Researcher: The target is the OCT domain of the GTPase Obg from Pediococcus pentosaceus: YEFSSEKDFTIENIDDVWVIEGEKIEKLFKMTDTTHDESLLRFARQMRGMGIDDELRRLGARNGDSVQILDFVFEFVE

The starting antibody Fv, numbered sequentially along each chain, is: VH: EVKLVESGGGLVQPGGSLTLSCATSGFTSSPIIDYWVRQTPEKRLEWVAYIARHGSYKYYSDAVKGRFTISRDNAKNTLFLQMSRLKSEDTAVYYCARLDSKLKIYWGQGTSVTVSS VL: DVVMTQTPLSLPVSLGDQASISCRSSQSLEGLFGRSRLHWYLQKPGQSPKLLIYKADQRASGVPDRFSGSGSGTDFTLKISRVEAEDLGVYFCSQTYVGNRITFGGGTKLEIK

In silico complex, binder last:
Amino acid sequence: YEFSSEKDFTIENIDDVWVIEGEKIEKLFKMTDTTHDESLLRFARQMRGMGIDDELRRLGARNGDSVQILDFVFEFVE
Amino acid sequence: EVKLVESGGGLVQPGGSLTLSCATSGFTSSPIIDYWVRQTPEKRLEWVAYIARHGSYKYYSDAVKGRFTISRDNAKNTLFLQMSRLKSEDTAVYYCARLDSKLKIYWGQGTSVTVSS
Amino acid sequence: DVVMTQTPLSLPVSLGDQASISCRSSQSLEGLFGRSRLHWYLQKPGQSPKLLIYKADQRASGVPDRFSGSGSGTDFTLKISRVEAEDLGVYFCSQTYVGNRITFGGGTKLEIK
């Protein structure tokens, strides 16, 4: 079991969208400029490092599913 | 069958106020983003405002920032655009539009707003 | 802000011709993990814009297969393999990626020559 006993994030499918919530990932996103590729790539690496990609895959996300954090939407790639 | 139906347009004097409504029906999923878009008399399409699925995320074009307010009543499936301090440059056909969970976009039929003395 | 540039502004055709319309963005629309959020619409006189293609190459429901979209990054193309009278009107492209905003090209009028 995890040492901290709780996940850094939660993922739910709400109306065909995978919605991610969590204090840490939301703070990281608020620091991300979605109009600049380098900032988005850094954010993508942070999400992967937190295990978000792995959890989406475990929950059954398929290629092309919509994923959302706050007001940002992207497509999942398997 | 999905529908977006705008209403509330009309003739208004400069400096006046007007509220547009967009009734939505037939959607099986929640919106990702709802937009107000306008088409000028020169037929250019311009973004006016958007409201995200999480209703606290609202953004406005520079042309309308501070004068217009977008809001959504999910219980009534209705999107609103409150317009104040209207200018002649705001004359346009106003459309609501919805981006759904598959990133497909749907348009209403439009409502005409004319700002003239 | 992203600028969407359509060419040509006017495209005269004969019925049955192929037609090709270009849309270019000032910034890449290549999604971080997905397809470019670039969409194509047809607006006939007195009507609202109607969706033809979404996410660069996905035909909307009820759109004939003579319409196809292609491209990625900054360069996108809408093709009509055989123009019919019902295809005449003004074509717009739009993007829904940069800053979560929707921005439009200036339009291309498809008309009989």

Modeller: All structures and binding effects here are computed, not measured.

Researcher: What comes of heavy-chain H to I at position 54 and Y to F at 57, with light-chain L to P at 32?

Modeller: Predicted binding is improved, so all three carry forward. H54 has no stable contact, whereas I54 meets the target's hydrophobic I14 and V19 and makes a backbone hydrogen bond to Q68. F57 keeps target L70 and D71. P32 keeps target L41 and A44 but loses L40, while light-chain F33 gains target F43 and F72. No single substitution can take the credit.

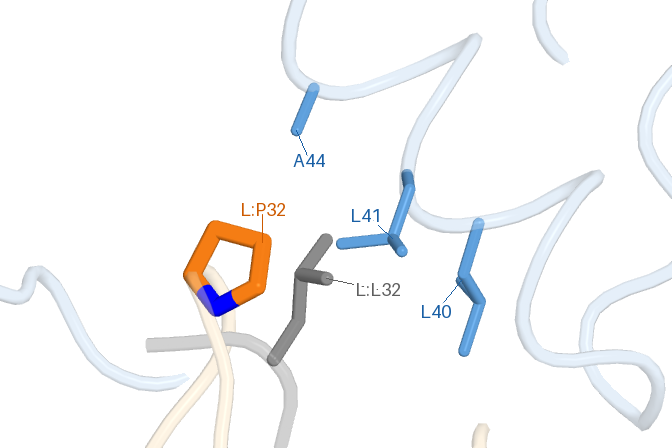
Light-chain L to P at position 32 beside target L40, L41 and A44, with old side chains gray, new ones orange and target residues blue. Dashes in these pictures mark polar contacts in a single prediction; a bond that most other predictions lack is treated as absent in the text.

Researcher: And heavy-chain R to V at position 53, in CDR-H2?

Modeller: It scores above the best design so far and replaces it. Valine gives up arginine's salt bridge to target D15 and makes no lasting contact, so the contacts don't explain the gain.

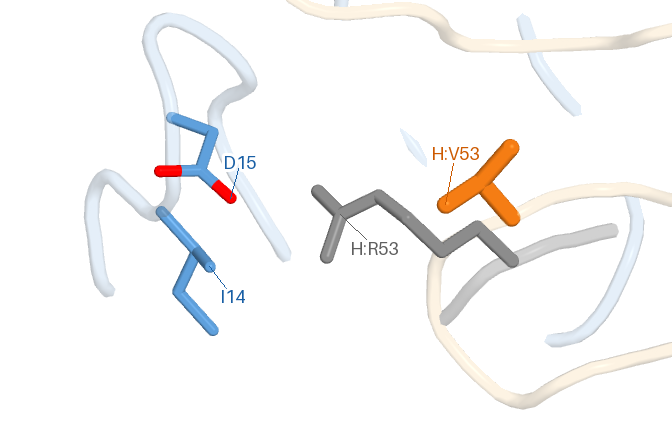
Heavy-chain R to V at position 53, with target I14 and D15.

Researcher: What about heavy-chain Y to H at position 50 and A to H at 52, plus light-chain G to V at 34 and N to Y at 100?

Modeller: The modelled interaction gets weaker, and none is kept. H52 reaches target D71, while positions 50 and 34 contribute little before or after. Y100 lies against target F72 but forfeits asparagine's hydrogen bonds to the backbone of D71 and V73, possibly a poor trade. Light-chain Q27 also loses target T35 and D37.

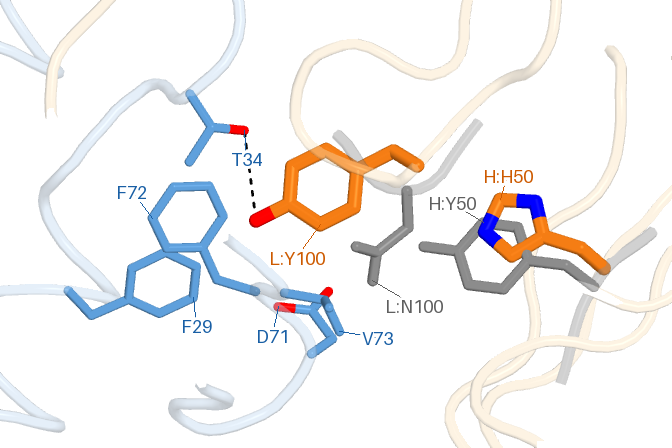
Light-chain N to Y at position 100 and heavy-chain Y to H at 50, with target D71, F72 and V73.

Researcher: How do heavy-chain L to I at position 103 and light-chain F to G at 33 fare?

Modeller: This design is predicted to bind far worse and is dropped. It has no reliable modelled pose. L103 touched target E75, but F33 nestled among L40, F43, A44, M47, F72 and F74, so removing that ring is the likelier cause.

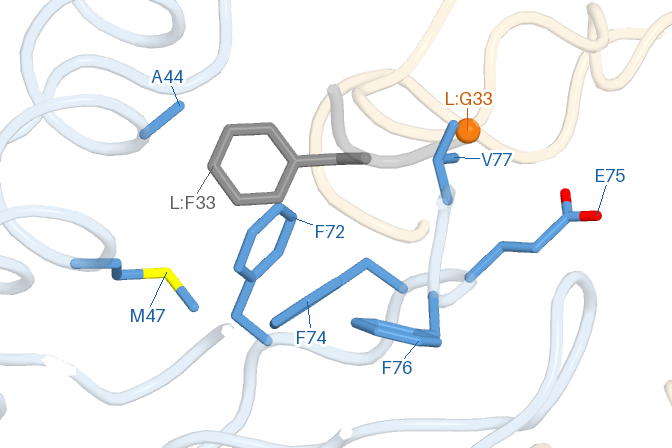
Light-chain F to G at position 33, overlaid on the earlier pose, with target A44, M47, F72 and F74.

Researcher: Suppose the light chain takes G to Y at position 34 and R to E at 35?

Modeller: Predicted binding is reduced, so both are discarded. Y34 reaches target L40, where glycine only grazed E75 and V77. But R35 rested against V77, and its replacement puts a negative charge near target E75, which probably repels it.

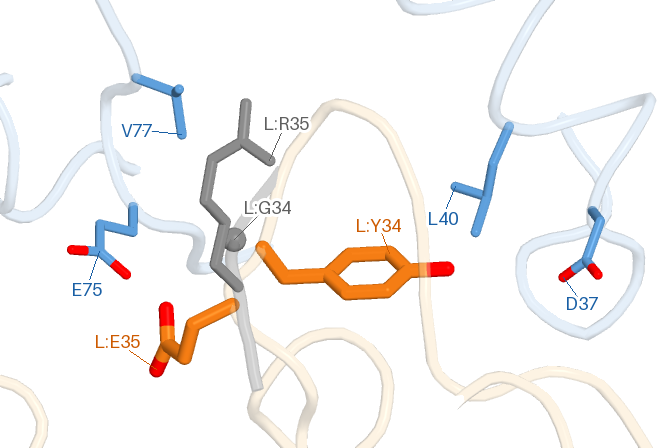
Light-chain G to Y at position 34 and R to E at 35, with target L40, E75 and V77.

Researcher: What happens with heavy-chain I to L at position 54 and F to Y at 57?

Modeller: Predicted binding is essentially unchanged, and the best design so far stands. L54 loses target V19 but retains I14, V17 and the Q68 hydrogen bond. Either ring at 57 covers target L70 and D71. Both sites seem to tolerate close relatives.

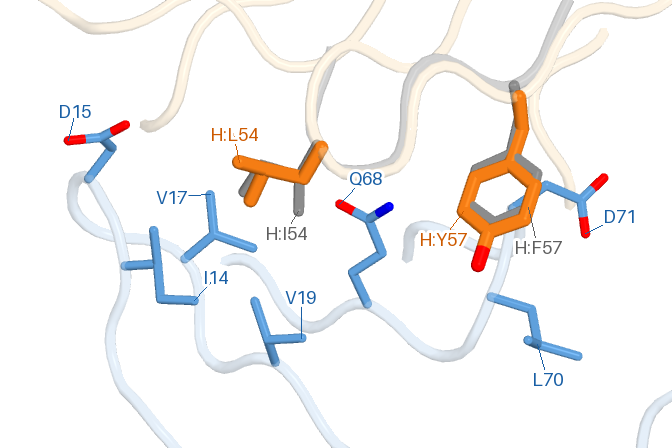
Heavy-chain I to L at position 54 and F to Y at 57, with target I14, V17, V19, L70 and D71.

Researcher: And heavy-chain I to L at position 32 with light-chain A to E at 60?

Modeller: The pair outperforms the best design so far in silico and is adopted. L32, in CDR-H1, touches target V17 and V73 just as isoleucine did, and position 60 stays clear of the target. The contacts leave the gain unexplained.

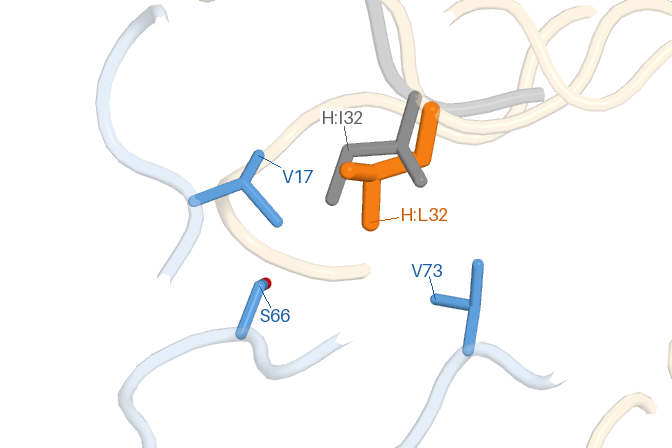
Heavy-chain I to L at position 32, with target V17, S66 and V73.

Researcher: What does light-chain F to L at position 33 do alone?

Modeller: The modelled interaction gets much weaker, so F33 stays. Leucine loses the target's helical L40, F43, A44 and M47, along with F72 and the backbone hydrogen bond with E75, and lies along F74 to V77 instead. Together with the glycine design, this suggests the pocket needs a large aromatic ring.

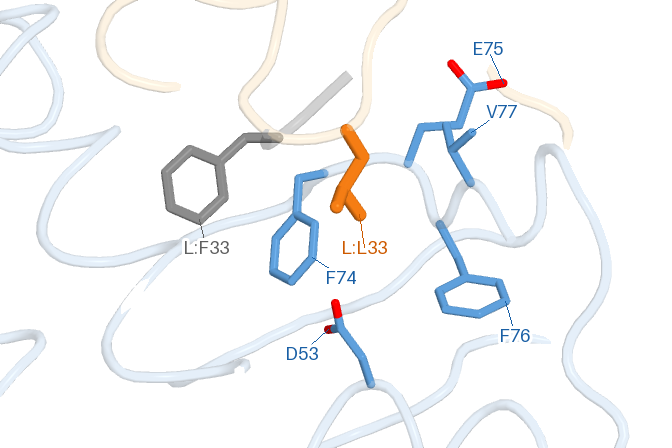
Light-chain F to L at position 33, with the old binder overlaid on the new pose, beside target F74, E75, F76 and V77.

Researcher: How about light-chain R to N at position 35?

Modeller: It scores below the best design so far and is set aside. The backbone hydrogen bond to target E75 survives. Since glutamate here also featured in a weaker prediction, arginine's positive charge may suit this acidic neighbour.

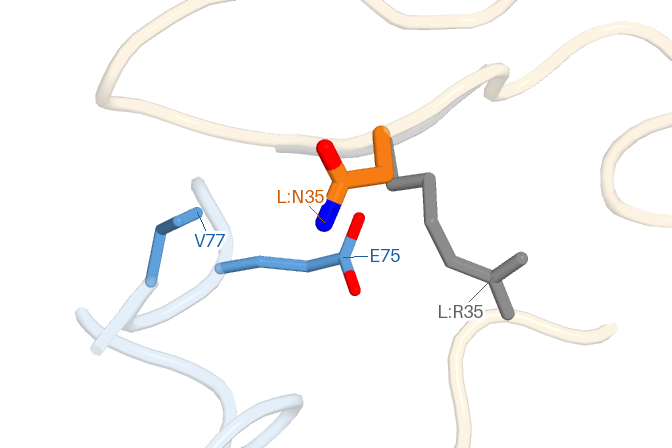
Light-chain R to N at position 35, with target E75 and V77.

Researcher: What follows from heavy-chain L to F at position 103 and light-chain E to Y at 30?

Modeller: The design is predicted to bind better, and both carry forward. In CDR-H3, leucine touched only target E75, while the broader ring also reaches S66, V73 and F74. Light-chain R37 gains a salt bridge to E75. Position 30 makes no stable contact either way, so F103 is the likelier contributor, though it isn't isolated.

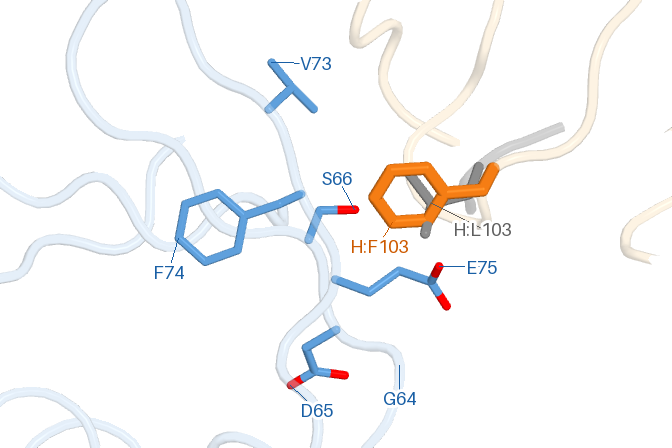
Heavy-chain L to F at position 103, with target S66, V73, F74 and E75.

Researcher: And heavy-chain I to P at position 54 with light-chain Y to F at 97?

Modeller: Predicted binding is sharply reduced, and neither is retained. P54 keeps the Q68 hydrogen bond but abandons target I14, V17 and V19. Position 97 loses only a glancing contact with target L40, so the uncovered hydrophobic patch probably matters more.

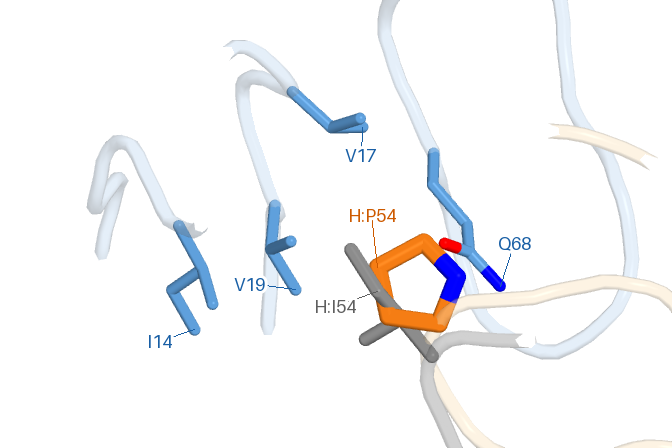
Heavy-chain I to P at position 54, with target I14, V17, V19 and Q68.

Researcher: What about light-chain G to N at position 99, in CDR-L3?

Modeller: It scores about level with the best design so far and isn't adopted. Both residues merely brush target T34 and T35.

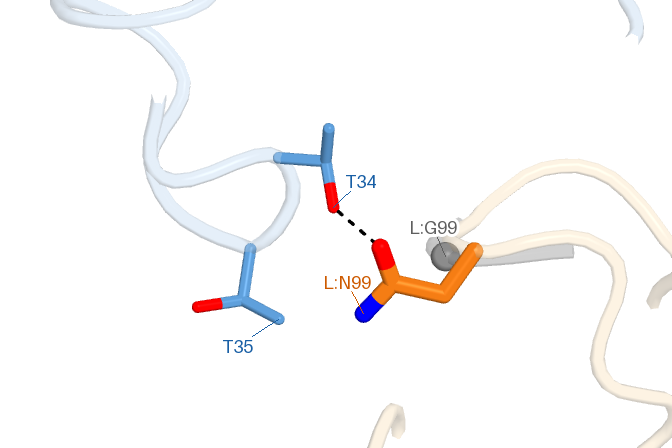
Light-chain G to N at position 99, with target T34 and T35.

Researcher: How do heavy-chain F to H at position 57 and light-chain P to H at 32 compare?

Modeller: They underperform in silico and are dropped. H57 still meets target L70 and D71, but H32 keeps only L41, losing A44. Heavy-chain Y50 gains a hydrogen bond to D71 as Y59 loses one, and light-chain R37 loses its salt bridge. Polar histidine may suit these largely hydrophobic spots less well.

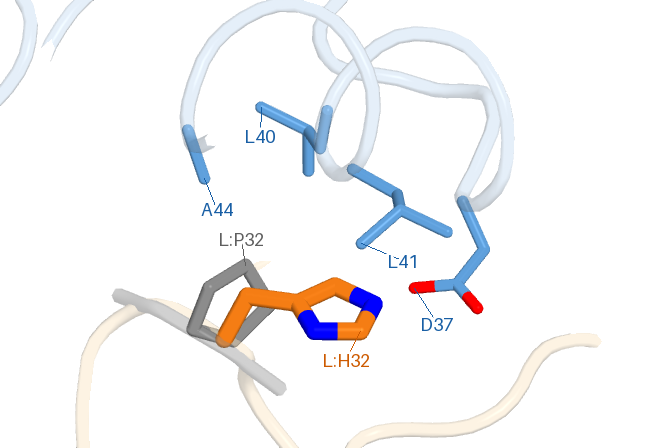
Light-chain P to H at position 32, with target L40, L41 and A44.

Researcher: What of heavy-chain A to K at position 52, with light-chain S to N at 36, D to S at 57 and G to N at 99?

Modeller: The modelled interaction gets stronger, so all four are kept. Alanine hardly reached the target, whereas the long K52 lies against V73 and hydrogen-bonds to the D71 backbone. N99 now hydrogen-bonds to target T34, although alone it left predicted binding unchanged. Positions 36 and 57 make no stable contact. K52 is a plausible but unproven contributor.

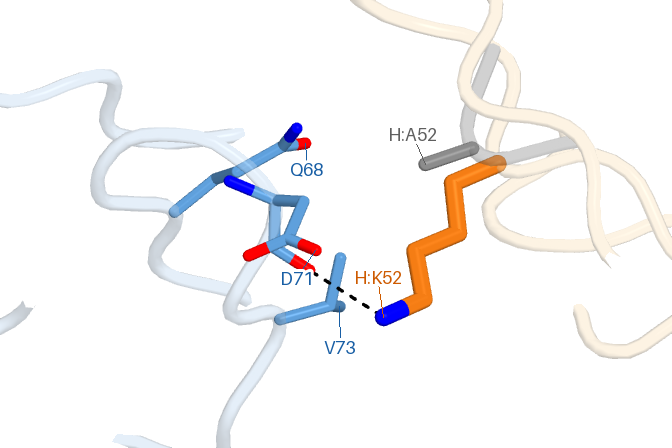
Heavy-chain A to K at position 52, with target Q68, D71 and V73.

Researcher: And heavy-chain S to G at position 56 with light-chain G to N at 34?

Modeller: This design is predicted to bind worse and is discarded. Position 56 stays off the target, and N34 skims target E75 and V77 as glycine did, so the contacts offer no explanation. Every design replacing G34 scores lower, hinting that the loop prefers glycine, though other substitutions always accompany it.

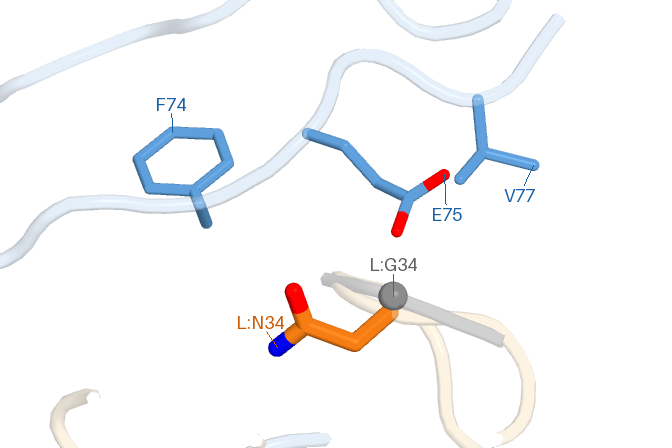
Light-chain G to N at position 34, with target F74, E75 and V77.

Researcher: Which design is best overall?

Modeller: The one that introduces heavy-chain K52. It has a confidently modelled interface and is predicted to bind far better than the start: VH: EVKLVESGGGLVQPGGSLTLSCATSGFTSSPLIDYWVRQTPEKRLEWVAYIKVIGSFKYYSDAVKGRFTISRDNAKNTLFLQMSRLKSEDTAVYYCARLDSKFKIYWGQGTSVTVSS VL: DVVMTQTPLSLPVSLGDQASISCRSSQSLYGPFGRNRLHWYLQKPGQSPKLLIYKASQRESGVPDRFSGSGSGTDFTLKISRVEAEDLGVYFCSQTYVNNRITFGGGTKLEIK

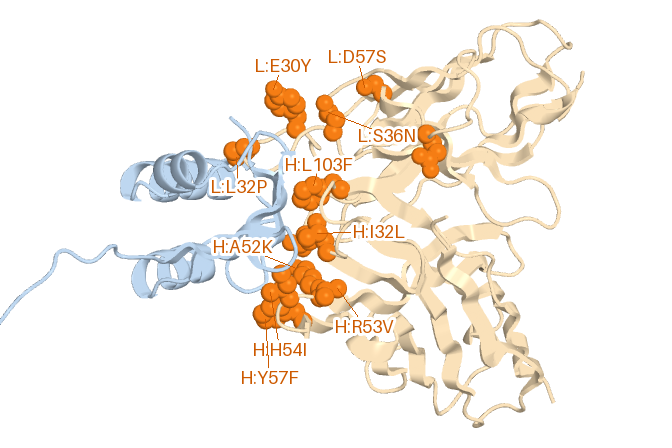
The final complex, with the target pale blue, the binder pale orange and side chains differing from the start as orange spheres.

Researcher: So what does this target want from a binder?

Modeller: The predictions favor hydrophobic anchors, above all light-chain F33 between the target's helix and F72 and F74, with P32 alongside. In the heavy chain, they favor isoleucine or leucine at 54 against target I14 and V17, L32 against V17 and V73, phenylalanine or tyrosine at 57 over L70 and D71, and F103 across S66 and V73 to E75.

Around these, they favor light-chain R35 and R37 near target E75, and hydrogen-bond donors for the target's D71 and V73 backbone, such as heavy-chain K52 and light-chain N100. They disfavor shrinking light-chain F33 or replacing R35 and, less certainly, changing light-chain G34, placing proline at heavy-chain 54 or putting histidine at heavy-chain 57 and light-chain 32.